Residue replacements in a minibinder against a Tabrizicola Hint domain-containing protein

The target was a Hint domain-containing protein from Tabrizicola sp., possibly a single domain of it: MAHSQFEDRATMSSSGSVIELDRFRRIKEALSGLVRPEEQNRPEPRLAWYLPGLNGKSRISTTFGELPVEALRVRDDLRTYSGASATVQEVDRIHLDQDFLRKQPSALPIRIPANAFGPGRPSQDMLLSPGQEICPDAHVATTFVKANELRSRFNPDLAQATGLTYFRIHCGTPAIVRVDGIWIRIKP

The starting design was a 68-residue minibinder: QRRERDYLLSYEKENGEDVYRLEFDGEGTIRYQLLENGEKVLVLETNVSDEDLEEMVRFIFQIFKEEQ

Backbone model:
């Protein structure tokens, strides 16, 4: 299936640079799964926020103890479900301003109240990006659900609509770490 | 090489169209514009390396997926 509309509109606003056609084509191919307007005369499906992310106040288990996610540094060692530690290699801070959140309320965090899955799980109200995978089970990290899949039970936190920051942690390998007493999956 | 990365996502309405902007580390900016006719327009507003461009474009499309 050709994605010619994307090709016609995907351009670089030049500040004096020439883009190689092969580079642009490769990027365009990577993006092709998101564009399907020609096949239908109905409105396109709504876009939805899917990225993982943690609130900065969530407490993450490190080999030194629990820290707020916002205090985490590159080279800190996280405790993992496997028993091995995982070393933080990158931390992304993803800032969403008020105008973005007003237009895309699907990006608002899901609030899971303290103890919703049992005593101490979570140990405090937990704010999760809709795409964040968690496992509510205390001892066996075998079944993961996205926070978005829990919307029938838990509500988005509308107090965050004035602006928020999600934290994404990378350890270079997949890992299962403990945040607010809940096992969560982080991606490399 | 960066070890902490800052992304800023913003939105505005321009001439009746939705415009999303991604600022990368306060320097690189990509504009993602969804037109009423269903077209999607990406405009790189600063010079960036091939690696950064690929990352910014991938990040924009990783932000949004079609609802099922």
């Amino acid at each position: 299936m050709a994605h010619s509309q994307f090709e016609d509109r995907a351009t670089m606003s030049s500040s004096g640079s020439v883009i190689e056609l092969d580079r642009f084509r490769r990027i365009k191919e990577a993006l092709s799964g998101l564009v399907r307007p020609e096949e239908q005369n109905r409105p396109e499906p709504r876009l939805a926020w899917y990225l993982p992310g943690l609130n900065g106040k969530s407490r993450i288990s490190t080999t030194f103890g629990e820290l707020p996610v916002e205090a985490l540094r590159v080279r800190d060692d996280l405790r993992t479900y496997s028993g091995a530690s995982a070393t933080v290699q990158e931390v992304d801070r993803i800032h969403l301003d008020q105008d973005f959140l007003r237009k895309q309320p699907s990006a608002l965090p899901i609030r899971i109240p303290a103890n919703a899955f049992g005593p101490g799980r979570p140990s405090q109200d937990m704010l999760l990006s809709p795409g964040q995978e968690i496992c509510p089970d205390a001892h066996v990290a075998t079944t993961f659900v996205k926070a978005n899949e829990l919307r029938s039970r838990f509500n988005p936190d509308l107090a965050q609509a004035t602006g928020l920051t999600y934290f994404r942690i990378h350890c270079g390998t997949p890992a299962i770490v403990r945040v607010d007493g809940i096992w969560i999956r982080i991606k490399p | 090489q960066r070890r902490e990365r800052d992304y800023l996502l913003s939105y505005e309405k321009e001439n009746g169209e939705d415009v999303y902007r991604l600022e990368f580390d306060g320097e690189g900016t990509i504009r993602y514009q969804l037109l009423e006719n269903g077209e999607k327009v990406l405009v790189l507003e600063t010079n960036v390396s091939d690696e950064d461009l690929e990352e910014m474009v991938r990040f924009i499309f990783q932000i949004f997926k079609e609802e099922q």

All structures and binding outcomes here came from computed models of the complex, not from measurement.

In the starting model, the binder's first strand paired through backbone hydrogen bonds with target residues V91 to D97. Its second strand met the target helix carrying F100 and K103, while its own helix lay against target L47, W49, L51 and I94. Further contacts reached the target's N-terminal region. Each variant was made from the best design up to that point, termed the parent, and all replacements were in the binder.

(1) Replacing D with M at position 6 and L with Y at position 9 was computed to be highly unfavorable. In the parent, D6 formed a salt bridge with target R93, and L9 sat among target W49, L96 and F100. The variant could not be placed reliably, so the lost charge and crowding by the larger ring were only possible causes. The parent was kept.

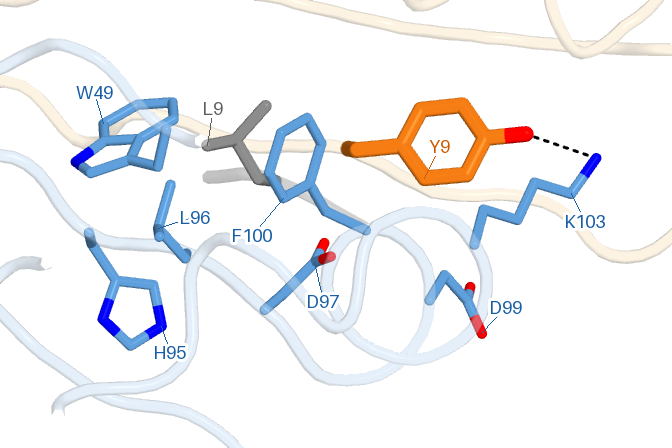
L to Y at position 9, with the old side chain in gray, the new one in orange and target residues, including W49, L96 and F100, in blue. Throughout, dashed lines are the polar contacts of just the one model drawn; the discussion ignores those that don't recur across predictions.

(2) With R to W at position 3 and V to Q at position 43, predicted affinity decreased sharply, and neither was retained. Binder R3 had paired its backbone with target V91, and binder V43 had rested against target S13. No dependable binding geometry emerged, and these modest contacts did not explain so large a loss.

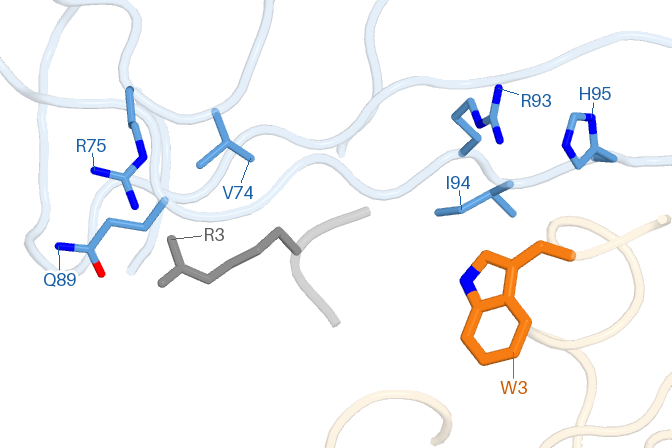
R to W at position 3, with target V74, R75, Q89 and R93.

(3) The variant carrying R to Y at position 2 and K to I at position 65 ranked higher and became the parent. Where R2 had only grazed target E90, Y2 lay against target V74, R75, V88 and Q89. In the shifted complex, binder R3 added a backbone hydrogen bond to target Q89. I65 still touched target Y50 but lacked the backbone bond of K65 to target A48. The ring may have secured the end of the strand, although its effect was not isolated.

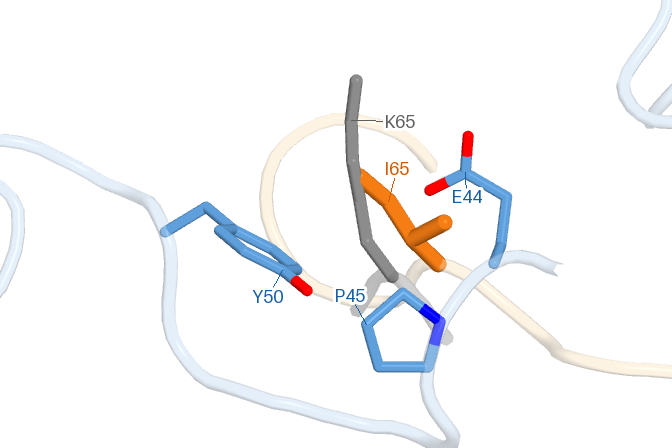
K to I at position 65, with target E44, P45 and Y50.

(4) D to Y at position 18, together with L to G at position 44, was expected to reduce affinity greatly. The first removed a salt bridge to target K103. L44 had hardly reached target S13, but glycine tends to destabilize strands and may have loosened the binder's own sheet. The variant had no trustworthy placement and was set aside.

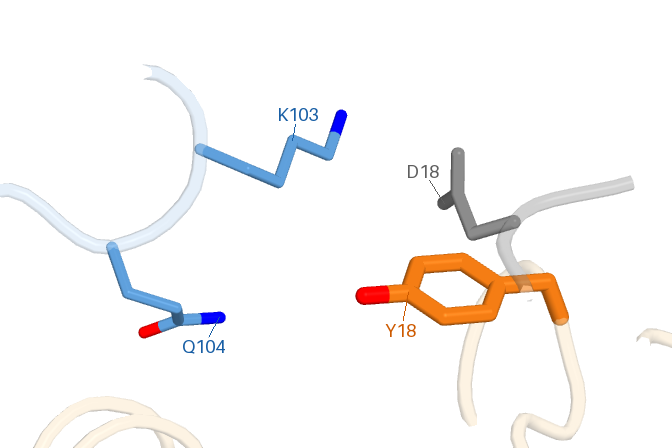
D to Y at position 18, with target K103 and Q104.

(5) Y to R at position 2 and R to Y at position 5 gave a variant that ranked far lower, leaving the parent unchanged. The binder docked differently, with no persistent contact at position 2. Y5 lay against target L47 and A48, whereas R5 had paired with the backbone of target V91 and R93. Disrupted strand pairing was the likely cost.

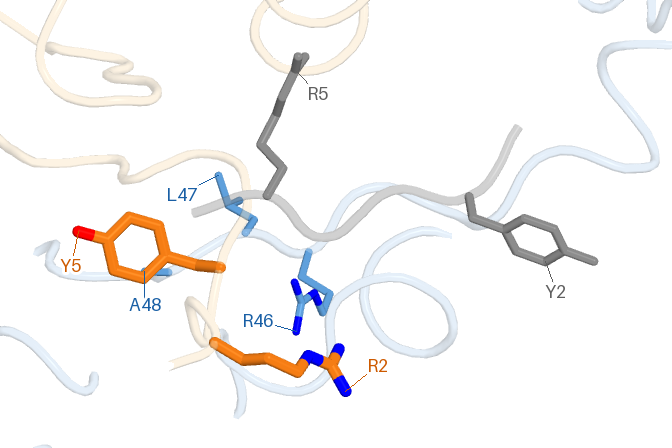
R to Y at position 5 and Y to R at position 2, with target R46, L47 and A48.

(6) After I to E at position 65 and E to M at position 67, predicted affinity was essentially unchanged, and the parent stayed. Position 65 went from resting on target Y50 to skimming it and target L34. Position 67 exchanged glancing contacts with target P45 and R46 for packing against L34. The loss and gain may have cancelled, or both may have mattered little.

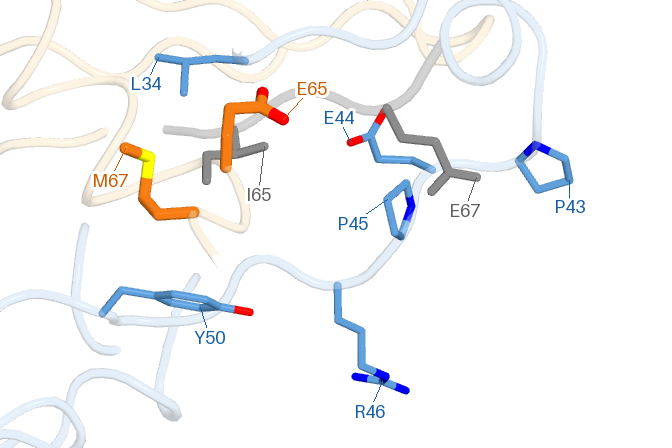
I to E at position 65 and E to M at position 67, with target L34, P45, R46 and Y50.

(7) Combining Y to Q at position 7 with V to Q at position 43 was expected to give a much weaker binder, and the pair was dropped. Y7 had covered target D92 and I94 from within the paired strand, while V43 had no lasting target contact. No reliable complex was obtained. Losing the ring was a plausible cause, but Q43, shared with variant 2, could also have contributed.

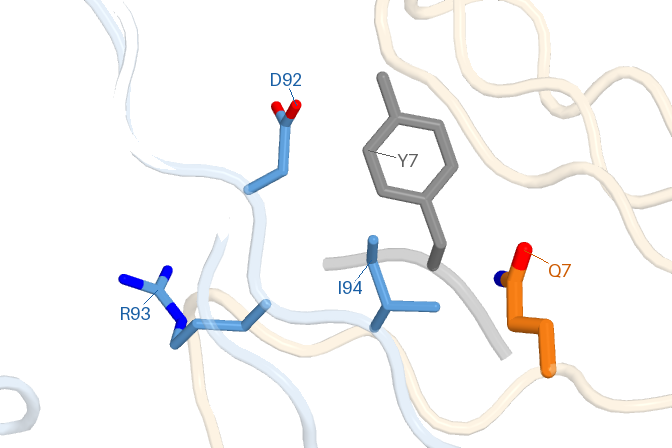
Y to Q at position 7, with target D92, R93 and I94.

(8) L to Y at position 8 and I to R at position 65 were together computed to be favorable, and both were carried forward. Y8 contacted target H95 as L8 had, perhaps offering the histidine ring a better-matched flat surface. R65 kept the contact with target Y50 and recovered the backbone bond to target A48. As the binder shifted, its D18 also packed against target K103.

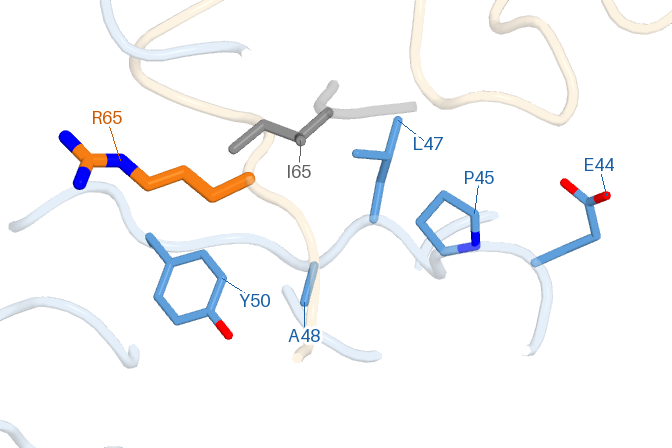
I to R at position 65, with target L47, A48 and Y50.

(9) With R to E at position 3 and F to Y at position 64, predicted affinity increased, making this the new parent. E3 preserved the backbone bonds to target Q89 and V91, but traded a salt bridge with target E90 for a close approach of like charges. Y64 touched target L47, whereas F64 had also reached target F100 and Q104. These apparent losses did not explain the improvement.

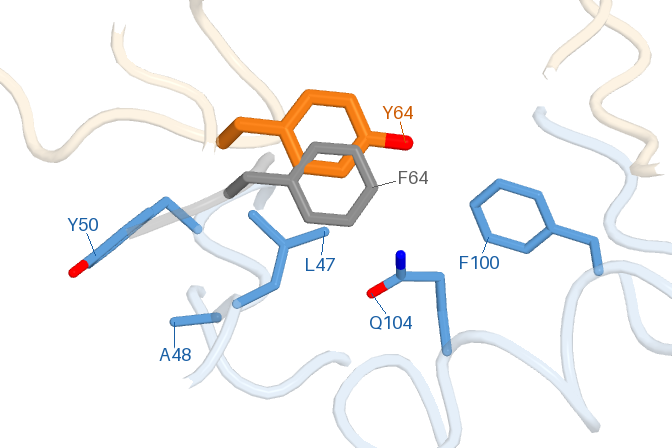
F to Y at position 64, with target L47, F100 and Q104.

(10) F to K at position 61 and Y to F at position 64 ranked far lower and were discarded. F61 had no stable target contact in the parent, whereas K61 bonded to the backbone of target A30 and touched target L34. F64 regained target F100. However, binder I63 lost its backbone bond to target Y50, and binder E66 lost both Y50 and a salt bridge to target K146. These losses may have outweighed the gains.

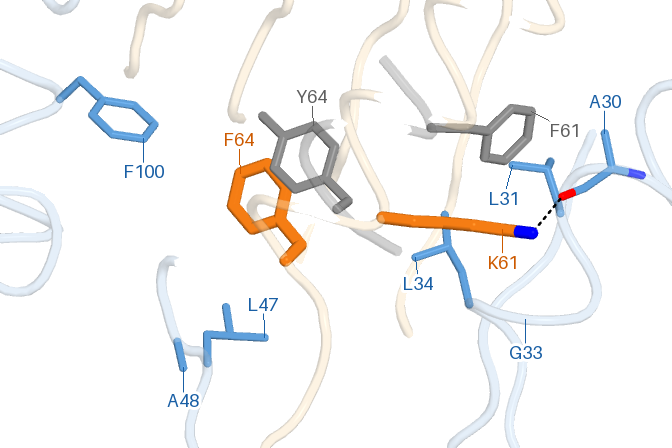
Y to F at position 64 and F to K at position 61, with target A30, L34, L47 and F100.

(11) E to P at position 3 with I to Q at position 63 was computed to be strongly unfavorable, so the parent remained. In a different binding arrangement, P3 touched target V74 and kept the bond to target V91 but not Q89, consistent with proline lacking an amide hydrogen. Polar Q63 made no steady contact, whereas I63 had nestled against target W49 and L51.

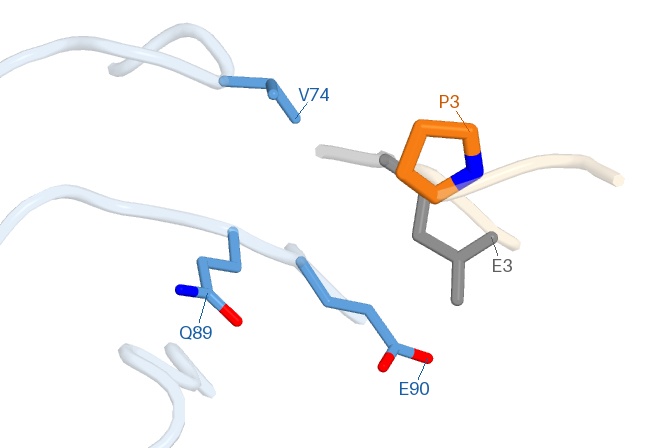
E to P at position 3, with target V74, Q89 and E90.

(12) Two charge reversals, R to E at position 5 and E to R at position 66, were expected to reduce affinity severely and were not kept. R5 had formed a salt bridge with target E90, and E66 with target K146. Both attractions would presumably have become repulsions, although the model was too uncertain to show this.

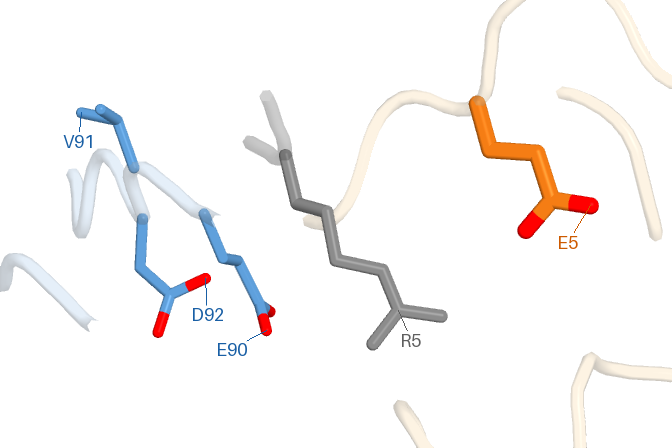
R to E at position 5, with target E90, V91 and D92.

(13) The variant with Y to F at position 64 and E to V at position 66 was expected to be a weaker binder and did not replace the parent. F64 extended beyond target L47 to A48, W49, F100 and Q104. V66 touched target P45 in place of Y50 and K146, and binder R5 approached the like-charged target R168. The broader packing apparently did not offset the poorer charge pairing or the missing hydroxyl.

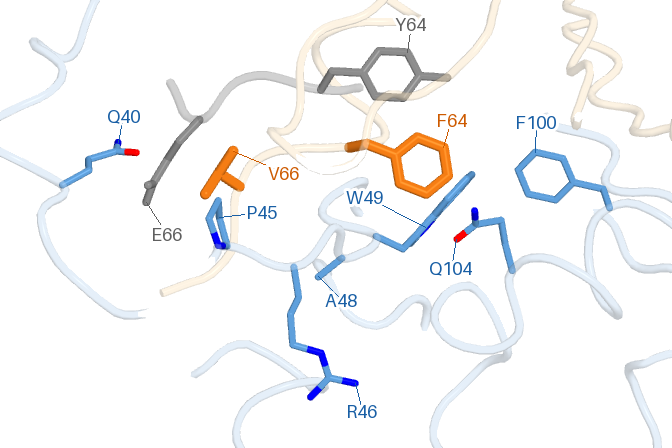
Y to F at position 64 and E to V at position 66, with target P45, W49, F100 and Q104.

(14) On replacing I with Q at position 63 and Y with F at position 64, predicted affinity decreased steeply, and the parent was retained. Q63 held target W49 and the backbone bond to Y50 but lost L51. F64 moved from target L47 to A48, W49, F100 and Q104, and binder Q62 lost its hydrogen bond to target R168. As in variant 11, an amide at position 63 may have suited the hydrophobic patch poorly.

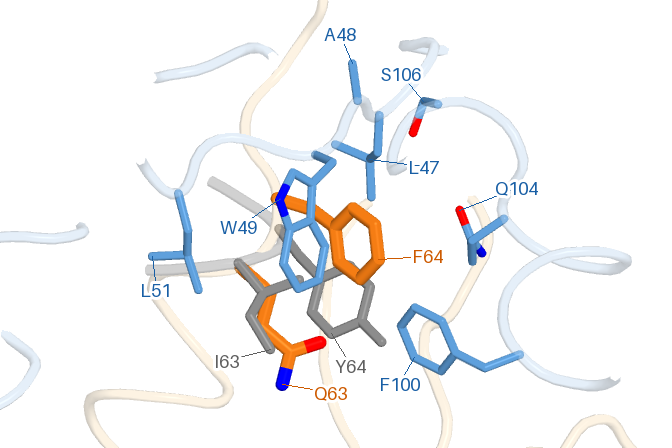
Y to F at position 64 and I to Q at position 63, with target L47, W49, L51 and F100.

(15) E to P at position 36 with Y to F at position 64 ranked far lower and was not adopted. Loop position 36, previously without a steady contact, merely brushed target E44. F64 added target F100 and Q104, but binder E66 again lost target Y50 and K146. The recurrence suggested that Y64 helped position the binder's tail, although proline could also have distorted its own loop.

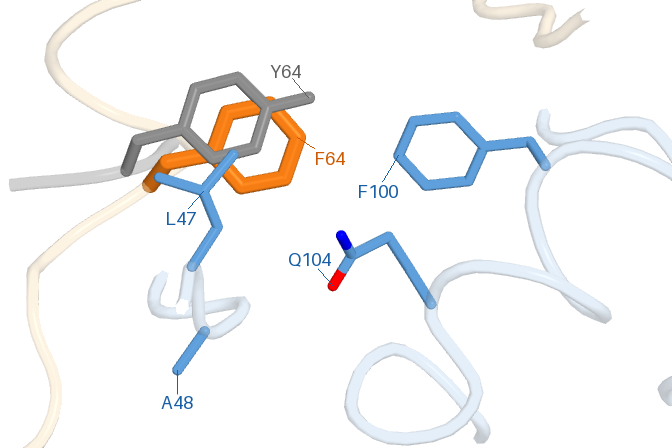
Y to F at position 64, with target L47, A48, F100 and Q104.

The best design was variant 9, which carried the new residues Y2, E3, Y8, Y64 and R65 and ranked far higher than the start: QYEERDYYLSYEKENGEDVYRLEFDGEGTIRYQLLENGEKVLVLETNVSDEDLEEMVRFIFQIYREEQ

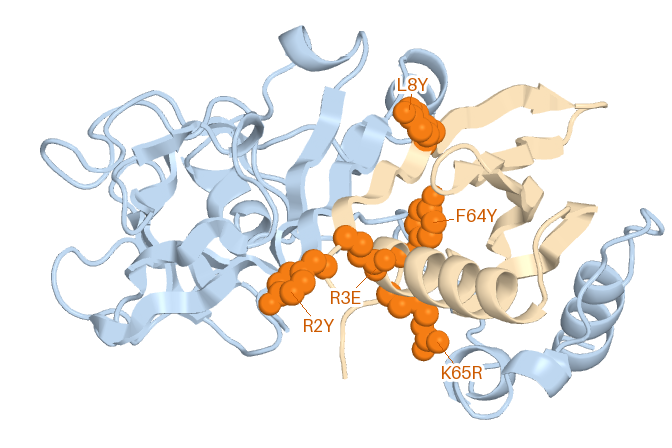
The final complex, with the target in pale blue, the binder in pale orange and side chains differing from the start as orange spheres.

Because replacements came in pairs, preferences at single positions remained inferences. The predictions favored a binder strand paired along target Q89 to D97, with aromatic rings at binder positions 2, 7 and 8 and a leucine at position 9 against target W49, L96 and F100. They also favored complementary charges: binder E4 with target R73 and R93, and binder R5, D6, D18 and E66 with target E90, R93, K103 and K146, respectively. Binder E3 beside target E90 was a tolerated exception. In the binder helix, the preference was for hydrophobic I63 against target W49 and L51, and for tyrosine at position 64, even though phenylalanine touched more of the target. The predictions argued against reversing the charges at positions 5 and 66, placing glutamine at positions 7, 43 or 63, and introducing proline or glycine into the strands.